# A nanobody against a bacterial helix-turn-helix protein

The target was a helix-turn-helix domain-containing protein, or possibly one domain of it, from an Acidobacteriota bacterium.

Target sequence: MTGDEILTVAEVAVELRCSKAHVYNAIAGKVDGVCPLPAISMGRRKLVRRGALEQWKRMNECGGGAKMAHRQRSTPSDA

Starting nanobody: QVQLQESGGGLVQAGGSLRLSCAASGNTSSIEYMGWYRQAPGKEREFVAGILGEYPSYADSVKGRFTISRDNAKNTVYLQMNSLKPEDTAVYYCAARDSLTLYSYWGQGTQVTVSS

Here is the predicted structure of the unmutated complex.
Amino acid sequence: MTGDEILTVAEVAVELRCSKAHVYNAIAGKVDGVCPLPAISMGRRKLVRRGALEQWKRMNECGGGAKMAHRQRSTPSDA
Amino acid sequence: QVQLQESGGGLVQAGGSLRLSCAASGNTSSIEYMGWYRQAPGKEREFVAGILGEYPSYADSVKGRFTISRDNAKNTVYLQMNSLKPEDTAVYYCAARDSLTLYSYWGQGTQVTVSS
């Protein structure tokens, strides 16, 4: 069954308690220490499947909303 | 511990294709994310393509030209790069992230050079 909920960037931003800009940066892979948030591109619109968001959240449980900022880390063991 | 070994880089004419591979070895059972990043001289490293579980992601600059895939039996991710442009010239790095420890692992990089 593939009836996954589909969320807009705005809905994701509300759920994550961050700006839409942060969500776009996560989708674009511009957030250091955070893997890219998988998204569906429909023209210029970005949409996010619920399953992708939940898996992405598990991968990024370090810190709060600030963990979406651009920062480079050498290895996780040093942090 | 996880080690990543990249292969498939090289010199290619514009419009050509290359296929990069990144094989993960070691303690790989919790590696749910693997991806490709690139860095051109004088530029910051940028995301190219990644796969989280079954969900692929692509930078806008490569969408439609590059395809990421994964072979779970071999713990290997592939980047099929078609319609290459000189601006794709960079060192390409494989990255992986462990879902339990949240550690990130990086390969040594492989050079891709696209001549006009």

The site on the target combined a loop bearing G33, C35, P36 and P38 with a helix bearing A52, Q55, W56 and M59. The nanobody met this largely nonpolar surface with all three CDRs, while its framework reached as far as target S41 and K46. Numbering is sequential along each chain and follows no antibody scheme.

No structure or outcome was measured: every effect came from comparing computationally predicted interfaces. Each variant was judged against the parent sequence, the best design up to that point.

## 1. S104→T

Binder S104, in CDR3, had no consistent contact with the target. With threonine there, predicted affinity held level, and the parent sequence was kept. The new residue found no steady partner either, so its extra methyl group probably went unused.

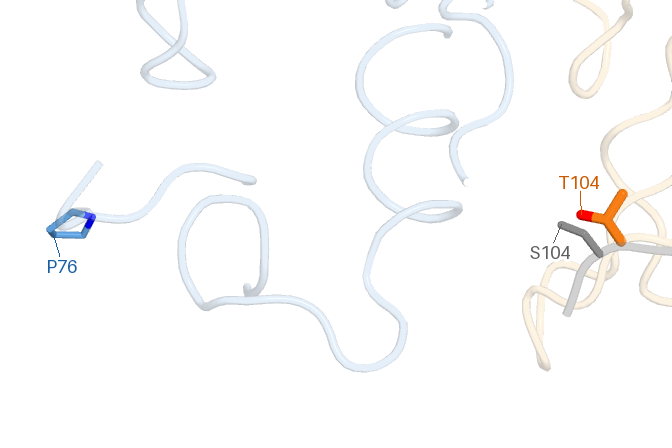
S104→T near target P76, with the old side chain gray, the new one orange and target residues blue. The close-ups each come from a single predicted structure, whose polar contacts are dashed; the description keeps to bonds found in a majority of the models.

## 2. L52→P

In CDR2, binder L52 nestled among target C35, P38, Q55, W56 and M59. Predicted affinity fell sharply with proline. No reliable binding pose emerged; proline may have left this hydrophobic patch underfilled or distorted the binder's backbone.

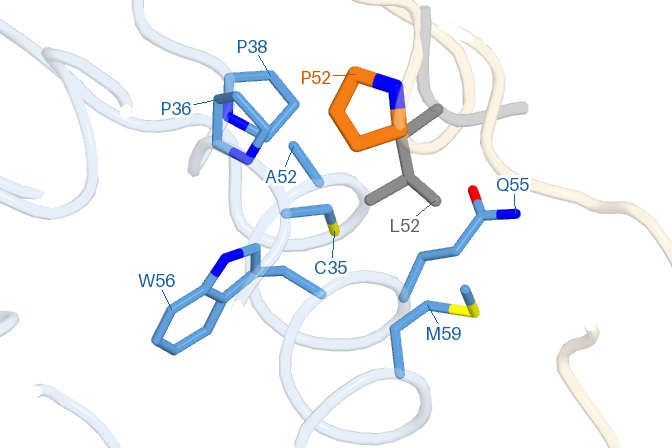
L52→P laid onto the parent's pose, among target C35, P38, W56 and M59.

## 3. E32→H

Binder E32, in CDR1, formed a hydrogen bond with target Q55. Histidine left predicted binding essentially unchanged and was not retained. In a shifted pose it only grazed target M59, while binder Y55 gained contact with target Q55, perhaps offsetting the lost bond.

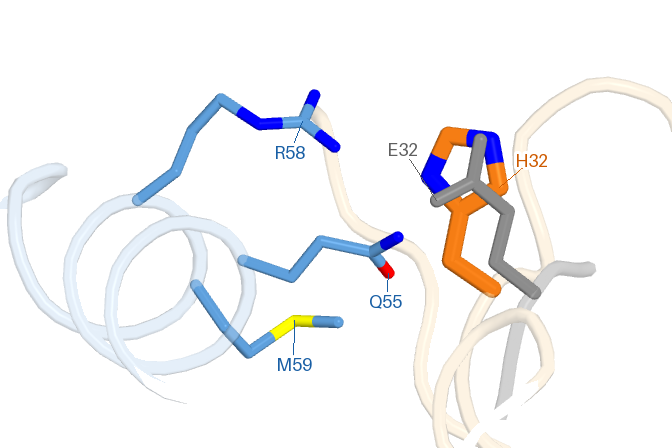
E32→H beside target Q55, R58 and M59.

## 4. S57→Y

Binder S57, in CDR2, lightly brushed target P36, L37 and P38. The swap to tyrosine was predicted to diminish binding severely. The variant could not be placed with confidence, possibly because there was too little room for a ring against the target loop.

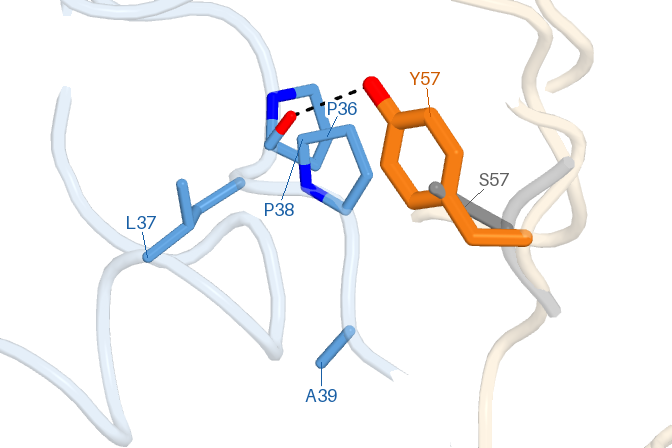
S57→Y next to target P36, L37, P38 and A39.

## 5. Y33→Q

Binder Y33, in CDR1, rested against target C35 and P36. Predicted affinity fell with glutamine. The pose became uncertain, and a flexible amide was probably a poor substitute for an aromatic face, which generally packs well against proline.

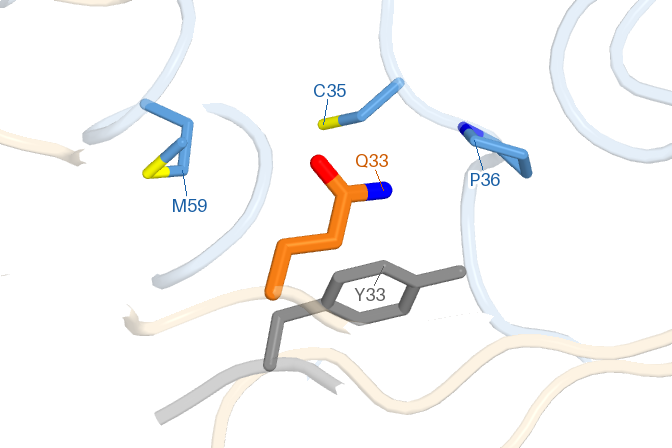
Y33→Q with target C35, P36 and M59.

## 6. Y33→D

Aspartate next replaced the same tyrosine over target C35 and P36. This swap was also predicted to diminish binding. Again no dependable pose was found, consistent with a short, charged side chain being unable to cover that nonpolar surface.

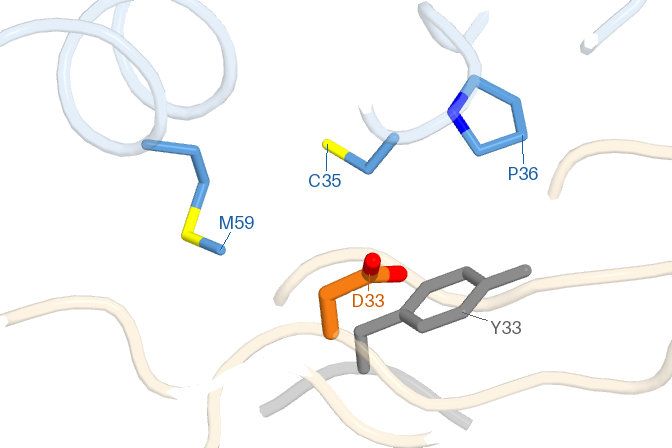
Y33→D with target C35, P36 and M59.

## 7. Y55→P

Binder Y55, in CDR2, lay across target P38, R49, G51 and A52. With proline, predicted affinity fell steeply. The complex had no well-defined arrangement; losing the broad ring and constraining the backbone could both have contributed.

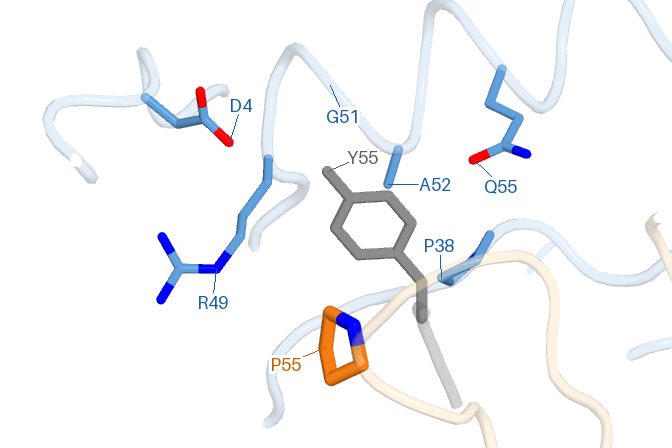
Y55→P laid onto the parent's pose, near target P38, R49, G51 and A52.

## 8. L52→I

Binder L52, touching target C35, P38, Q55, W56 and M59, was exchanged for its isomer. Predicted affinity hardly moved, and leucine stayed. Isoleucine retained contact with target P38, Q55 and W56. As the pose shifted, binder E32 lost its hydrogen bond, but binder R97 reached target C35, and binder S104 and W106 met target M68. Similar size and hydrophobicity probably allowed this even trade.

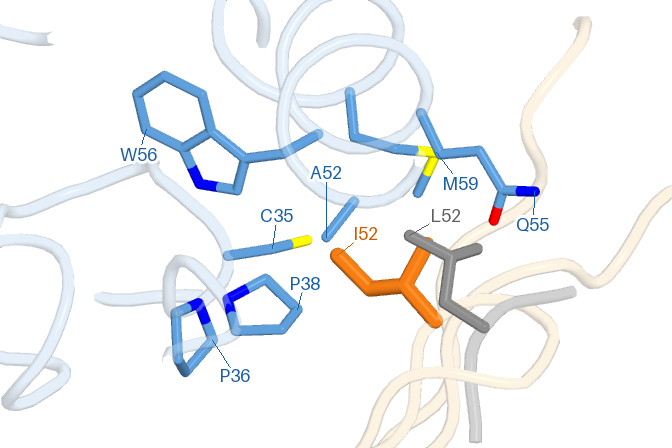
L52→I among target C35, P38, Q55, W56 and M59.

## 9. E32→K

This swap reversed the charge of binder E32, the hydrogen-bond partner of target Q55. It was predicted to boost binding, and the variant became the parent sequence. The pose adjusted, with binder K32 lying against target M59 and binder Y55 against target Q55. Since the histidine variant had also gained the latter contact, lysine's fuller packing against methionine was the likelier source of the benefit.

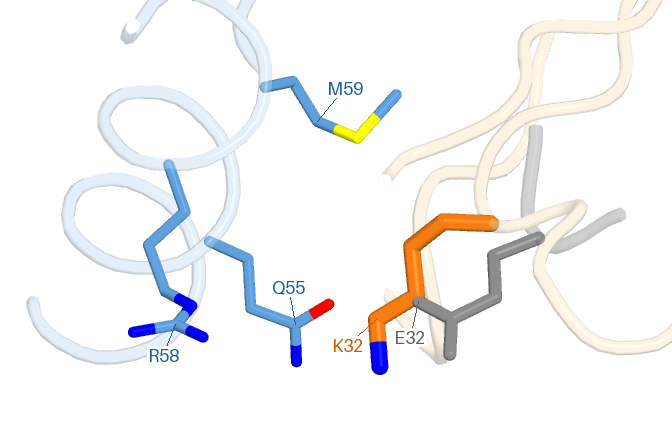
E32→K beside target Q55, R58 and M59.

## 10. Y55→K

Binder Y55 now covered target P38, R49, G51, A52 and Q55. Lysine in its place was predicted to diminish binding greatly. No trustworthy pose resulted. As with proline, the missing ring was a plausible cause, perhaps compounded here by positive charge near target R49.

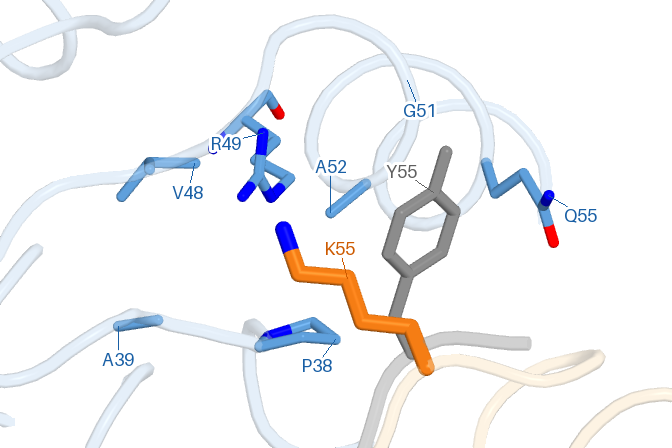
Y55→K laid onto the parent's pose, near target P38, R49, A52 and Q55.

## 11. L52→F

Phenylalanine replaced binder L52 amid target C35, P38, Q55, W56 and M59. Predicted affinity fell far below that of the parent sequence. The nanobody's placement became unreliable, suggesting that a rigid ring fitted poorly between the target's loop and helix.

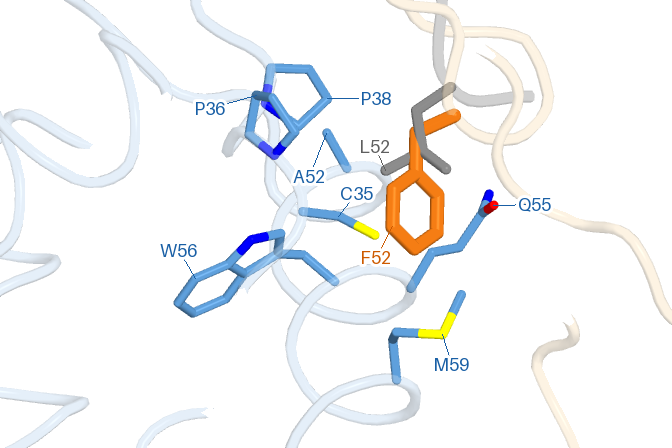
L52→F among target C35, P38, Q55, W56 and M59.

## 12. R97→I

In CDR3, binder R97 hydrogen-bonded to the backbone of target G33 and leaned on target M59. Isoleucine made little difference to predicted binding and was not adopted. It kept only the methionine contact in a shifted pose, where nonpolar packing may have compensated for the missing bond.

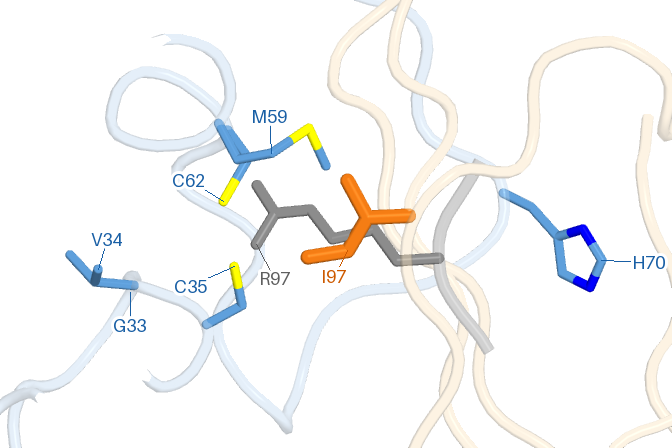
R97→I near target G33, C35 and M59.

## 13. L102→K

Binder L102, in CDR3, sat against target M59 and C62. Predicted affinity rose with lysine, which joined K32 in the parent sequence. Binder K102 formed a hydrogen bond to the backbone of target R58, while the pose moved and binder K32 lost touch with target M59. Carbonyls near a helix end often suit a positive donor, which may explain the net gain.

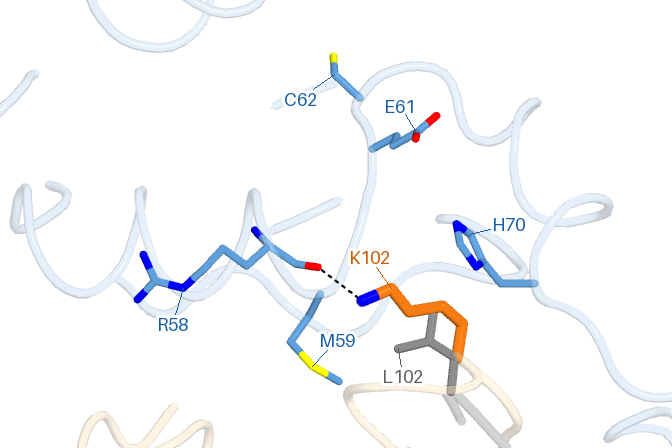
L102→K alongside target R58, M59, E61 and C62.

## 14. Y103→M

Binder Y103, in CDR3, made only glancing contact with target Q72. With methionine, predicted affinity was about the same, so tyrosine remained. The pose shifted and methionine met target H70, a contact outside the main site that apparently added little.

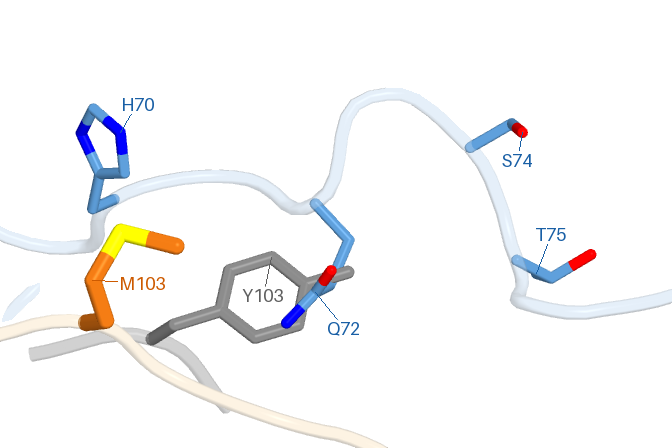
Y103→M near target H70, Q72, S74 and T75.

## 15. R97→H

Histidine replaced binder R97, which still bonded to the target's G33 backbone and touched its M59. The swap was predicted to diminish binding. Histidine contacted target C35 and M59 but lost the hydrogen bond, and its polar ring presumably compensated less well than isoleucine had in an earlier parent.

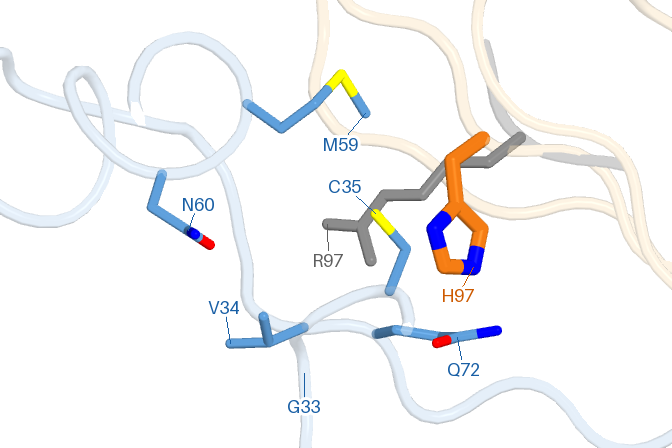
R97→H near target G33, C35 and M59.

## 16. L52→E

Binder L52, still surrounded by target C35, P38, Q55, W56 and M59, became glutamate. Predicted affinity fell drastically. No convincing pose remained, probably reflecting the cost of burying a carboxylate among mostly nonpolar groups.

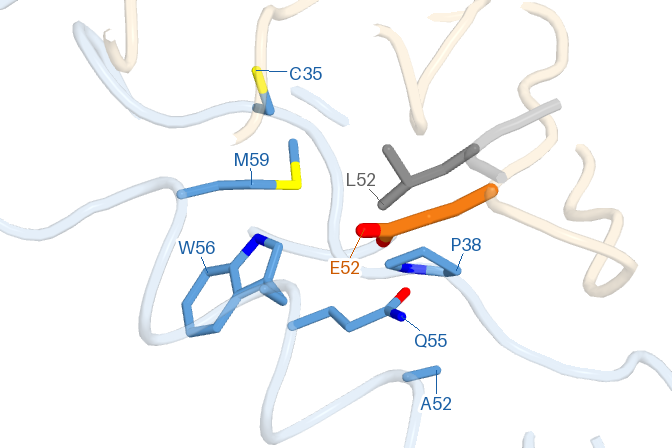
L52→E among target C35, P38, Q55, W56 and M59.

## 17. L52→F

The phenylalanine swap recurred, now in the parent carrying K102, where binder L52 had the same target neighbors. It was again predicted to diminish binding severely. This time a pose was obtained, with the ring touching target P38, Q55, W56 and M59 but not C35. Binder K32 gained contact with target M59, and binder R97 with target C35. These contacts alone did not explain so large a loss, though a strained fit was possible.

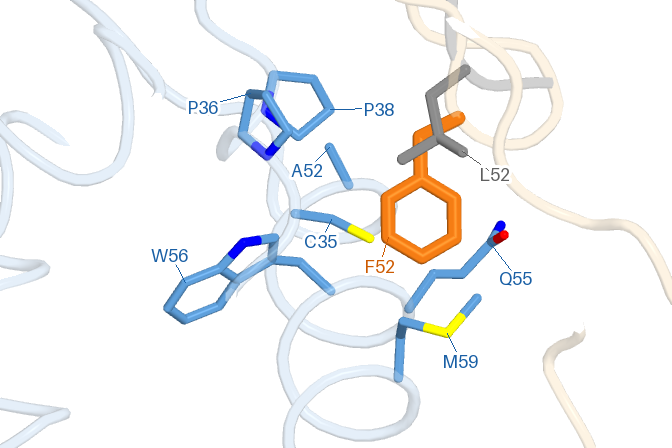
L52→F in the later parent, among target C35, P38, Q55, W56 and M59.

## 18. R97→K

This swap preserved the charge of binder R97, which bridged the target's G33 backbone and M59 side chain. Predicted affinity rose, and lysine was carried into the parent sequence. It made the same hydrogen bond and packing contact, leaving the gain unexplained; its slimmer tip may simply have fitted more easily.

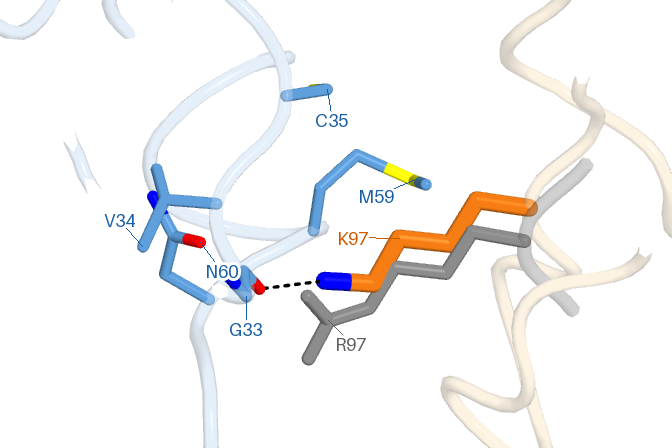
R97→K near target G33, C35 and M59.

## 19. S99→F

Binder S99, in CDR3, just skimmed target M59. With phenylalanine, predicted affinity fell. The ring settled against target R58, but that contact may not have repaid the cost of accommodating a bulky hydrophobic group in the binder's loop.

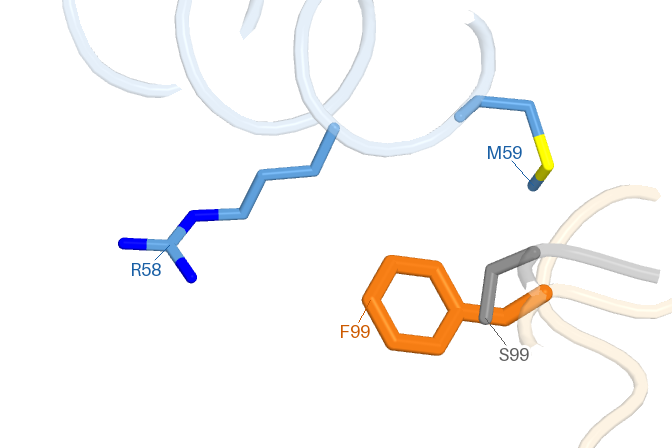
S99→F beside target R58 and M59.

## What the predictions favored

The best design was variant 18, which combined E32→K, L102→K and R97→K. Its predicted affinity stood far above that of the starting nanobody, although confidence in the modelled interface was only moderate.

Final sequence: QVQLQESGGGLVQAGGSLRLSCAASGNTSSIKYMGWYRQAPGKEREFVAGILGEYPSYADSVKGRFTISRDNAKNTVYLQMNSLKPEDTAVYYCAAKDSLTKYSYWGQGTQVTVSS

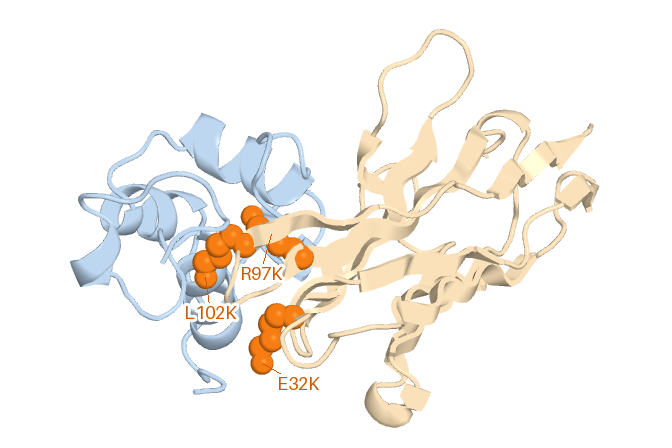
The final complex, with the target pale blue, the binder pale orange and side chains that differ from the start as orange spheres.

At the center of the interface, the predictions favored a medium-sized aliphatic residue, leucine or isoleucine, at binder position 52. They favored flanking tyrosines, with binder Y33 over target C35 and P36, and binder Y55 spanning target P38 and the adjacent helix. Further contacts went untested: binder F47 against target G29 and P36, binder E54 hydrogen-bonded to target Q55, and binder D60 in a salt bridge with target K46.

Around target M59, the predictions favored lysine at binder positions 32, 97 and 102. All three touched that methionine in the final model, and the last two donated hydrogen bonds to the target backbone at G33 and R58, respectively. Long, slender side chains with donor tips appeared to suit this region, though charge alone could not explain lysine's advantage over arginine.

The swaps to avoid, by these predictions, were proline, glutamate or phenylalanine at binder position 52, loss of the ring at 33 or 55, histidine at 97, and large aromatics in place of the small serines at 57 and 99.